# Mutating a minibinder against a bacterial XRE family regulator

The target is a bacterial transcriptional regulator of the XRE family, possibly a single domain of it. The starting design is a 70-residue minibinder with three helices. All structures and changes in binding described here come from computation, not experiment.

Target sequence: MSKKFKIKNNKSSKRYRSEAFAAIHETAQGLYEVGAIDKQTMREFDESCLTPIEEISPERIKEIRERENVSQPVFARHLNVSKNLVSDWERGVKKPGGPALKLLNLVEKKGLNAIS

Starting design: SVEEELDEMLEEIEEGFMSPDPEARKRSVKLMLRLVRRLNEALQNGEASESEILDYVSSLGEIVEALKAQ

Modelled complex:
């Protein structure tokens, strides 16, 4: 059933929430190209079908930690990860996984106390 | 049911798209937007599965391809 709509996740470096959301977005984009929907309506589908930009650079992770005025071991304890993993993130050796990425975004917005 | 609602919308779109009446074709294009929005909503709310959504989107995609070919 889904084989006819094999959605490419590498299309223009966009990341879709799922294969079905990618297909919805592609259909909306086709309607935009033929003039059936306006730019504001197309943005509606961008917001609903694409994943939010959640990548956090190594520099940004370090900035978040330093803003909270904590060491790497203390920061790691709050995030329930090893201090070596925090070091790897800040050096760009590894990327935060999904749970850690969500926590980092929360700390950036609300501070370290939001996850204590 | 959600399936009956989506089926009826798609059928109306297909019928209007095949019509020789330009006003019926314009209404069909507007209905396409409504269906795409409804599919997006149904997917977000869990009212339809990913595979069901892909089937409807496939049918709409064929109509969009036809519009682009003009």
């Amino acid at each position: 059933m889904s084989k006819k709509f094999k959605i490419k996740n590498n299309k223009s470096s966009k990341r879709y929430r799922s294969e079905a959301f990618a297909a919805i977005h592609e259909t909306a984009q086709g309607l935009y190209e033929v003039g059936a929907i306006d730019k504001q309506t197309m943005r509606e589908f961008d917001e609903s079908c694409l994943t939010p930009i959640e990548e956090i650079s190594p520099e940004r992770i370090k900035e978040i930690r330093e803003r909270e005025n904590v060491s790497q071991p203390v920061f790691a304890r709050h995030l329930n990860v090893s201090k070596n993993l925090v070091s790897d993130w800040e050096r760009g050796v590894k990327k935060p996984g999904g749970p850690a990425l969500k926590l980092l975004n929360l700390v950036e917005k609300k501070g370290l106390n939001a996850i204590s | 049911s959600v399936e009956e609602e989506l089926d009826e919308m798609l059928e109306e779109i297909e019928e209007g798209f095949m019509s020789p009446d330009p006003e019926a074709r314009k209404r069909s294009v507007k209905l396409m937007l409504r269906l795409v929005r409804r599919l997006n909503e149904a997917l977000q709310n869990g009212e339809a599965s990913e595979s069901e959504i892909l089937d409807y989107v496939s049918s709409l995609g064929e109509i969009v391809e036809a519009l682009k070919a003009q």

The binder lays helices 2 and 3 against a largely helical stretch of the target. Helix 2 covers target F21, I24, L31, I37 and F45, while helix 3 runs from target S18 to V34. Each new design is compared with the working design, the best so far, which is initially this one.

## R37M/L39V

What happens when two side chains on helix 2 are exchanged? Binder R37 forms a salt bridge with target E44, and L39 grazes target I24.

Predicted affinity is about the same, so the starting design stays. M37 packs against target F45 and V39 against target I24. The new nonpolar contacts may offset the lost salt bridge.

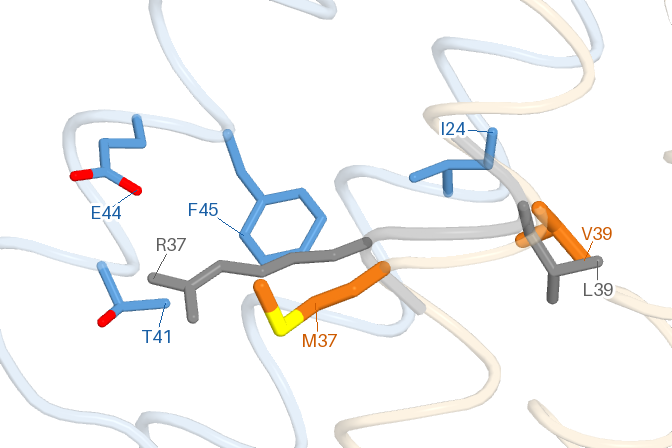
R37M/L39V near target I24, E44 and F45, with old side chains gray, new ones orange and target residues blue. Each close-up shows one of several predicted models, with close polar atoms joined by dashes; some don't hold up in repeat predictions, and the text doesn't count them.

## V57W/S58I/V64H/L67I

How does helix 3 respond to four mutations? Binder V57 rests on target A23 and I24, and V64 on target G30 and L31. L67 brushes target V34, while S58 has no steady partner.

Predicted affinity is far lower, and the design is dropped. W57 hydrogen-bonds to the backbone of target A23 but loses target I24, and H64 loses target L31. I67 packs on target V34, and I58 finds no partner. The rings at 57 and 64 may be too bulky to lie close against the target helix.

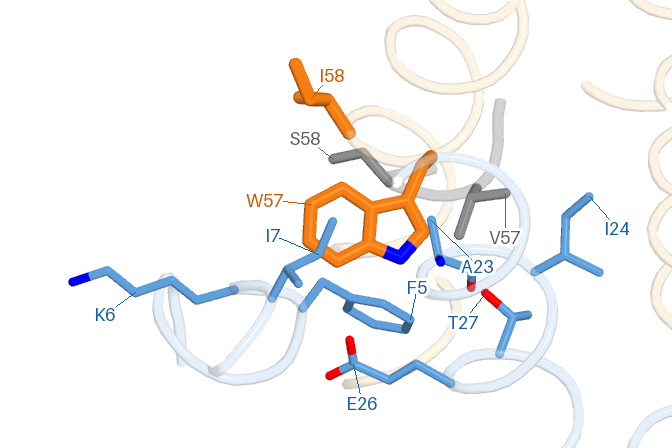
V57W/S58I near target A23, I24, E26 and T27.

## V29D/D55E

What do two acidic replacements do? Binder V29, on helix 2, touches target A36, and D55, on helix 3, makes no lasting contact.

Predicted affinity hardly moves, and neither mutation is kept. D29 still touches target A36, and E55 stays free. Position 29 probably lies near enough to the rim for water to reach its charge.

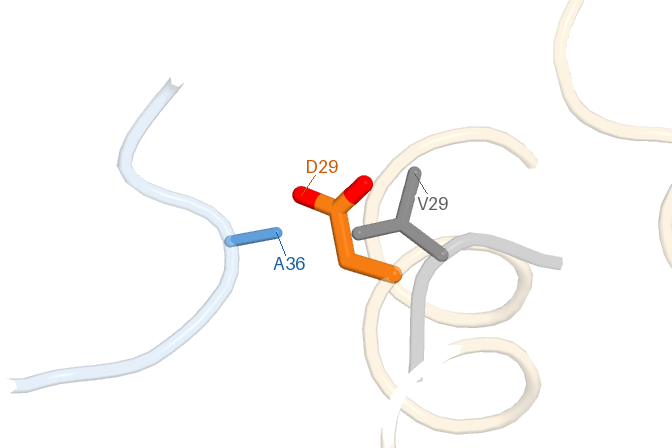
V29D beside target A36.

## I13A/L54A

What follows from trimming two side chains to alanine? Binder I13, on helix 1, has no steady target contact, whereas L54, on helix 3, lies against target E19 and A20.

The starting design stays, with predicted affinity essentially unchanged. Neither alanine holds a contact with the target, which suggests that the packing of L54 contributes little.

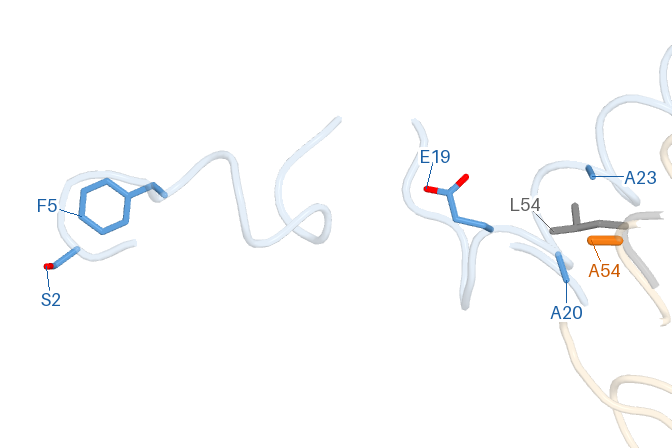
L54A near target E19, A20 and A23.

## L33Q/L39Q/N40S/L43V

How does a more polar, less bulky helix 2 fare? Binder L33 contacts target I37, T41 and F45, and L39 skims target I24. N40 touches target I24 and hydrogen-bonds to target S48, while L43 covers target A20 and F21.

This design has far lower predicted affinity and is discarded. It cannot be placed reliably on the target, so its contacts are unknown. Removing three leucines plausibly strips away nonpolar surface needed for docking or folding.

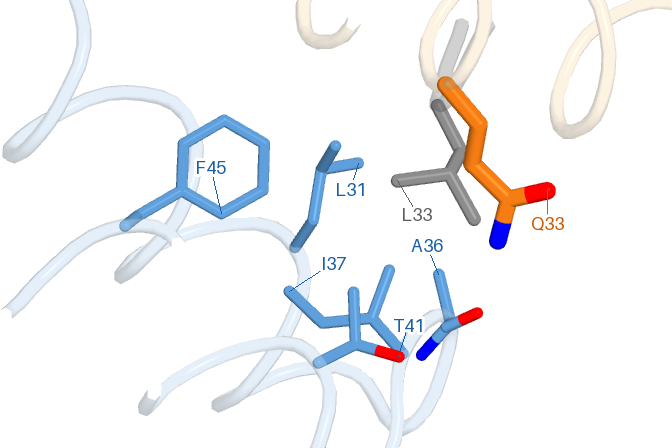
L33Q laid onto the earlier design's pose, near target I37, T41 and F45.

## V57A/S58R

What about a smaller residue next to a longer, charged one? On helix 3, binder V57 sits against target A23 and I24, and S58 has no regular partner.

Predicted affinity is higher, and this becomes the working design. A57 retains the packing and adds a backbone hydrogen bond to target T27, while R58 forms a salt bridge with target E19. Binder V36 now also reaches target I24 and T27. Alanine may let the helices approach more closely, though the two mutations' effects cannot be separated.

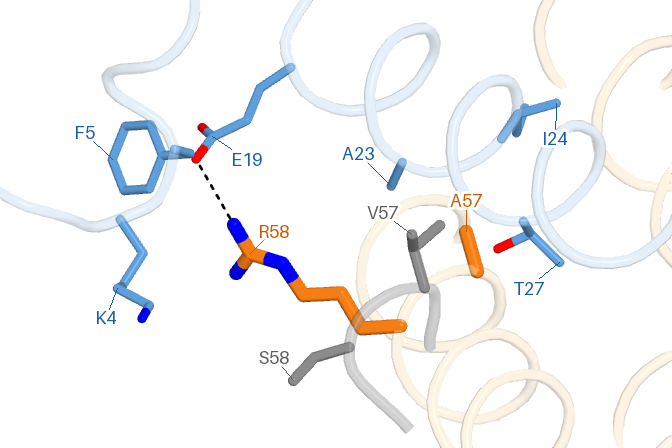
V57A/S58R near target E19, A23, I24 and T27.

## M32T/L43V/R58H/L67T

What comes of shortening side chains on both interface helices? Binder M32 touches target L31, L43 spans target A20, F21 and I24, R58 pairs with target E19, and L67 meets target V34.

The result is a far lower predicted affinity, so the working design stands. T32 keeps its contact, but V43 reaches only target F21, H58 loses the salt bridge and T67 lets go of the target. Thinner packing is a likely cause, and threonine and valine also favor helices less than the residues they replace.

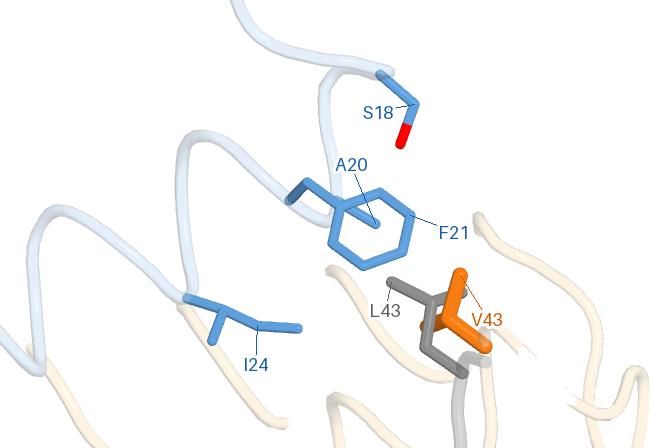
L43V near target A20, F21 and I24.

## L39Y/R58F

How do aromatic rings behave at these positions? Binder L39 leans on target I24, and R58 makes the salt bridge to target E19.

Predicted affinity is lower, and both are set aside. Y39 still touches target I24, while F58 trades the salt bridge for contact with target K3 and F5. Binder A57 loses target I24, hinting that the rings disturb the close fit nearby.

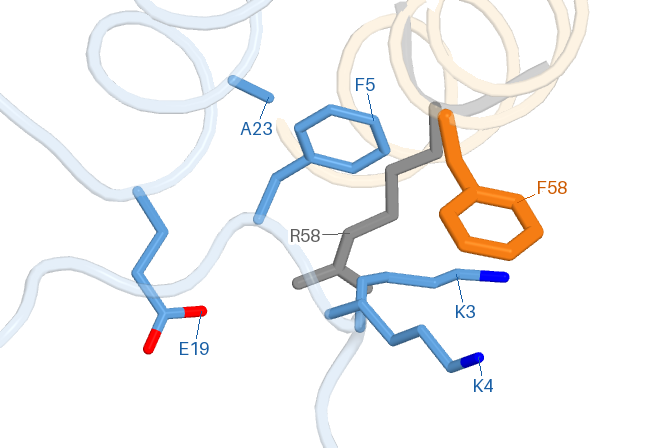
R58F near target K3, F5 and E19.

## V36F/R58L

What if a valine grows and the arginine turns nonpolar? Binder V36, midway along helix 2, nestles among target I24, T27 and F45. R58 pairs with target E19.

With predicted affinity far lower, the design is rejected. No dependable binding arrangement emerges. Phenylalanine may overfill the space that valine occupies, although the effect of R58L is mixed in.

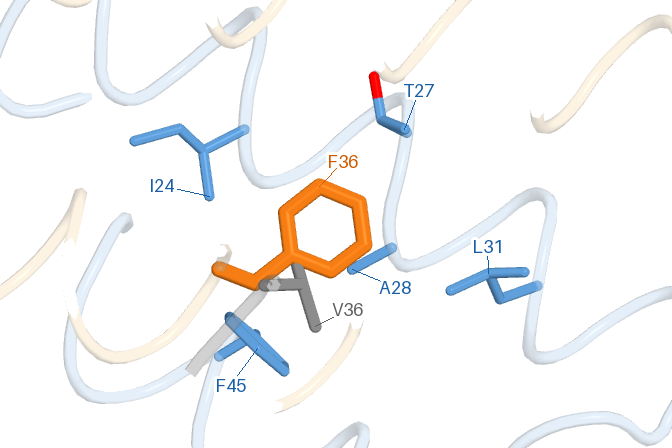
V36F among target I24, T27, A28, L31 and F45.

## L43W/I53Y/A57W/V64H

How does the interface take four ring-bearing side chains? Binder L43 covers target A20, F21 and I24, and I53 lightly touches target A20 and I24. A57 lies by target A23, I24 and T27, and V64 against target G30 and L31.

Predicted affinity ends up far lower, and nothing is carried forward. The position of the binder is too uncertain to read contacts from. So much added bulk probably holds the helices apart.

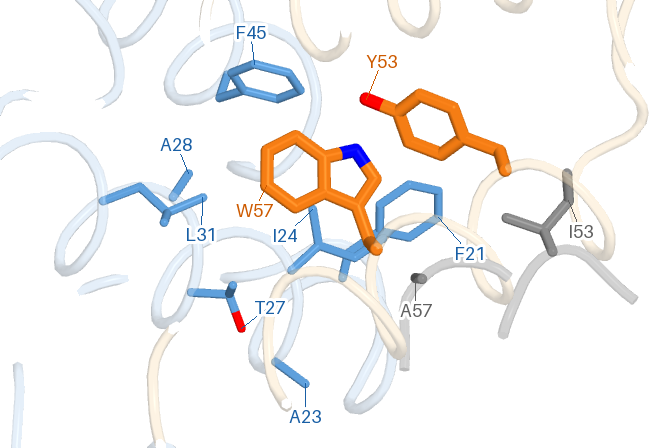
A57W/I53Y near target F21, A23, I24 and T27.

## V36T/L39I/Q44R/R58N

What does a mix of polar and nonpolar exchanges bring? Binder V36 contacts target I24, T27 and F45, and L39 contacts target I24. Q44 rests on target F21, and R58 pairs with target E19.

There is no clear change in predicted affinity, so the working design remains. T36, similar in shape to valine, packs on target A28 and F45, and I39 keeps target I24. R44 gains hydrogen bonds to target S48 but approaches the like charge of target R17. N58 gives up the salt bridge, which therefore seems dispensable, at least alongside these other mutations.

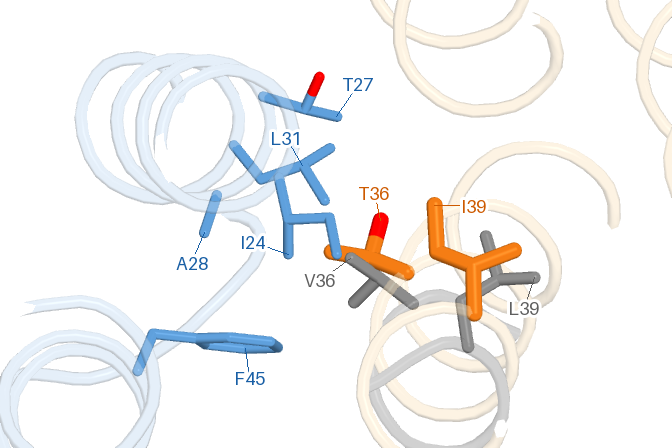
V36T/L39I near target I24, A28 and F45.

## L43K/L60I/L67M/K68M

What happens when one lysine is added and another removed? Binder L43 sits on target A20, F21 and I24, L60 on target T27, and L67 on target V34. K68 touches target G30 and V34 and forms a salt bridge with target E33.

Far lower predicted affinity rules this design out. K43 loses target I24, I60 keeps target T27, and M67 only brushes target V34. M68 cannot pair with target E33, and the R58 salt bridge also disappears. Placing a charge against the nonpolar patch around target F21 is likely part of the cost.

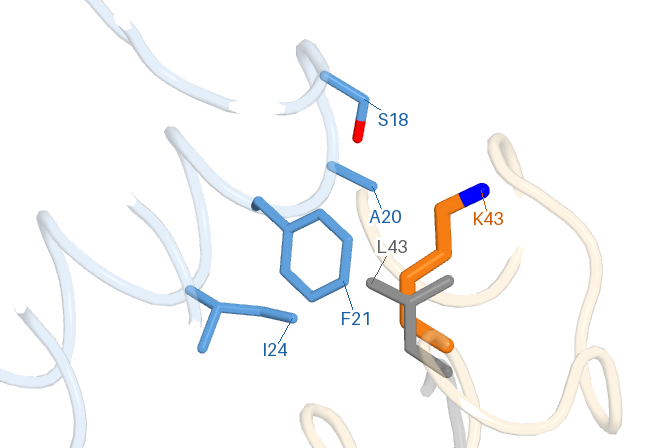
L43K near target A20, F21 and I24.

## R25Q/L33V/R37I/N40L

How does helix 2 fare with fewer charged and polar groups? Binder R25 has no steady partner, and L33 touches target I37. R37 pairs with target E44 and leans on target F45. N40 contacts target I24 and F45 and hydrogen-bonds to target S48.

Predicted affinity comes out higher, making this the new working design. Q25 stays free, V33 touches target A36 and I37, I37 packs on target F45, and L40 fits against target F21, F45 and S48. Nonpolar cover for the two phenylalanines seems to outweigh the lost polar bonds, but no single mutation can be credited.

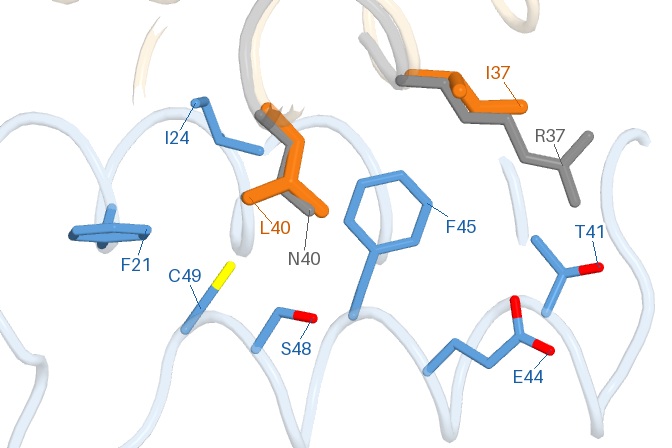
N40L/R37I near target F21, E44, F45 and S48.

## L54V/V64H

What do these two mutations on helix 3 do together? Binder L54 contacts target E19 and A20, and V64 contacts target G30 and L31.

The pair gives lower predicted affinity and is not kept. V54 retains its partners. H64 hydrogen-bonds to the backbone of target G30 and also reaches target V34, but binder L67 loses its packing and K68 its salt bridge. Histidine may displace the end of the helix, consistent with the lower predicted affinity of the earlier V64H designs.

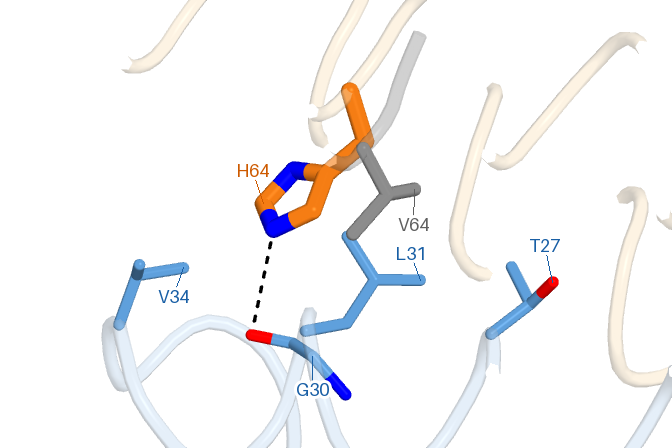
V64H near target G30, L31 and V34.

## I37V/L67I

What effect do two conservative exchanges have? Binder I37 lies against target F45, and L67 against target V34.

Predicted affinity stays level, as does the choice of working design. V37 still packs on target F45, while I67 only skims target V34. Both positions appear to tolerate a similar branched side chain.

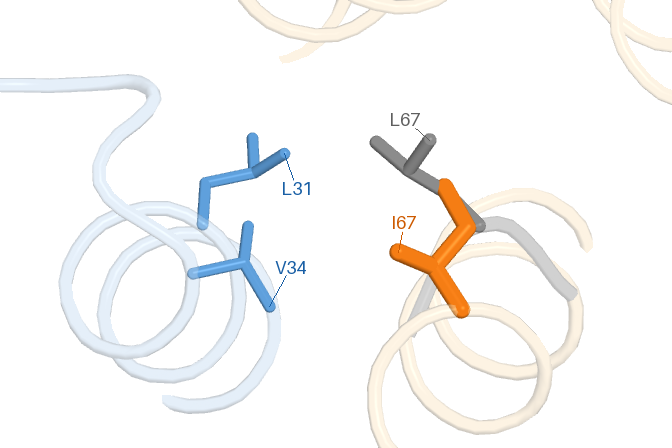
L67I near target L31 and V34.

## M18N/L54A

How does alanine at 54 behave in this setting, with a mutation on helix 1? Binder M18 makes no steady target contact, and L54 touches target E19 and A20.

Little changes in predicted affinity, and neither mutation is adopted. N18 has no partner, and A54 keeps only target A20. Again, a large side chain at 54 looks unnecessary.

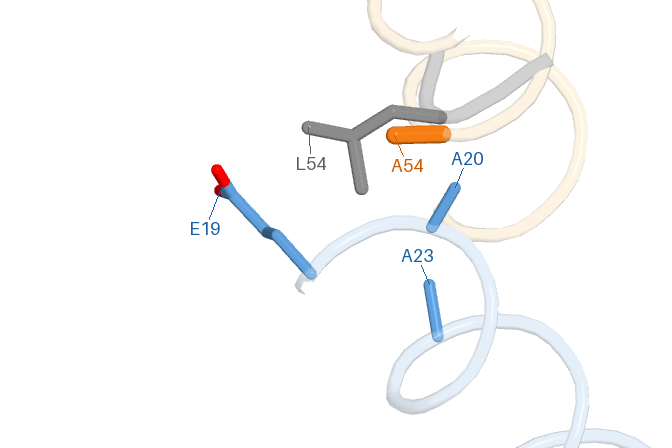
L54A near target E19, A20 and A23.

## L39F/Q44L/A57R/R58K

What if arginine moves to position 57 while helix 2 becomes more hydrophobic? Binder L39 touches target I24, and Q44 touches target F21. A57 packs on target A23 and I24 and hydrogen-bonds to target T27 through its backbone. R58 pairs with target E19.

Predicted affinity is lower, so the working design holds. F39 and L44 keep their partners, but R57 retains only target A23, and K58 makes no steady contact. Like tryptophan, arginine may be too large for position 57.

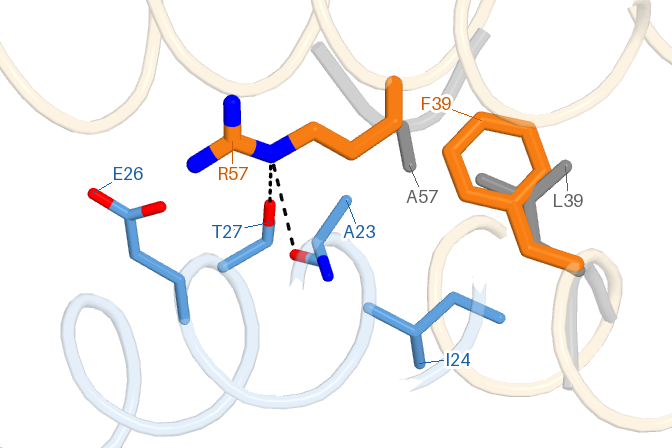
A57R/L39F near target A23, I24 and T27.

## The final design and what the target wants

The best design combines V57A/S58R with R25Q/L33V/R37I/N40L. Its predicted affinity is far higher than that of the starting design, and its interface is modelled with confidence.

Final sequence: SVEEELDEMLEEIEEGFMSPDPEAQKRSVKLMVRLVIRLLEALQNGEASESEILDYARSLGEIVEALKAQ

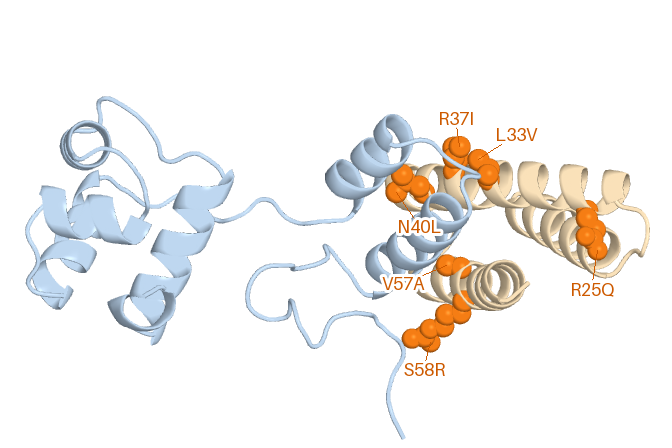
The final complex, with the target pale blue, the binder pale orange and the mutated side chains as orange spheres.

Most mutations come in groups, so lessons about single positions are inferences. On binder helix 2, the predictions favor medium-sized nonpolar side chains: leucine at 40 and 43 around target F21, isoleucine or valine at 37 on target F45, and valine at 33 by target A36 and I37. Position 36 suits something the size of valine, and 39 an aliphatic residue against target I24.

On binder helix 3, they favor compact residues facing the target helix, with alanine at 57 by target A23, I24 and T27, and valine at 64 by target G30 and L31. Binder R58 and K68 add salt bridges to target E19 and E33, although the first can be traded away. Binder positions 29 and 54 are more forgiving.

The predictions argue against rings at binder positions 36, 39 and 64, large side chains at 57, and replacing L43 with a smaller, bulkier or charged residue. They favor close nonpolar packing in the middle of the interface, with charges left at its edges.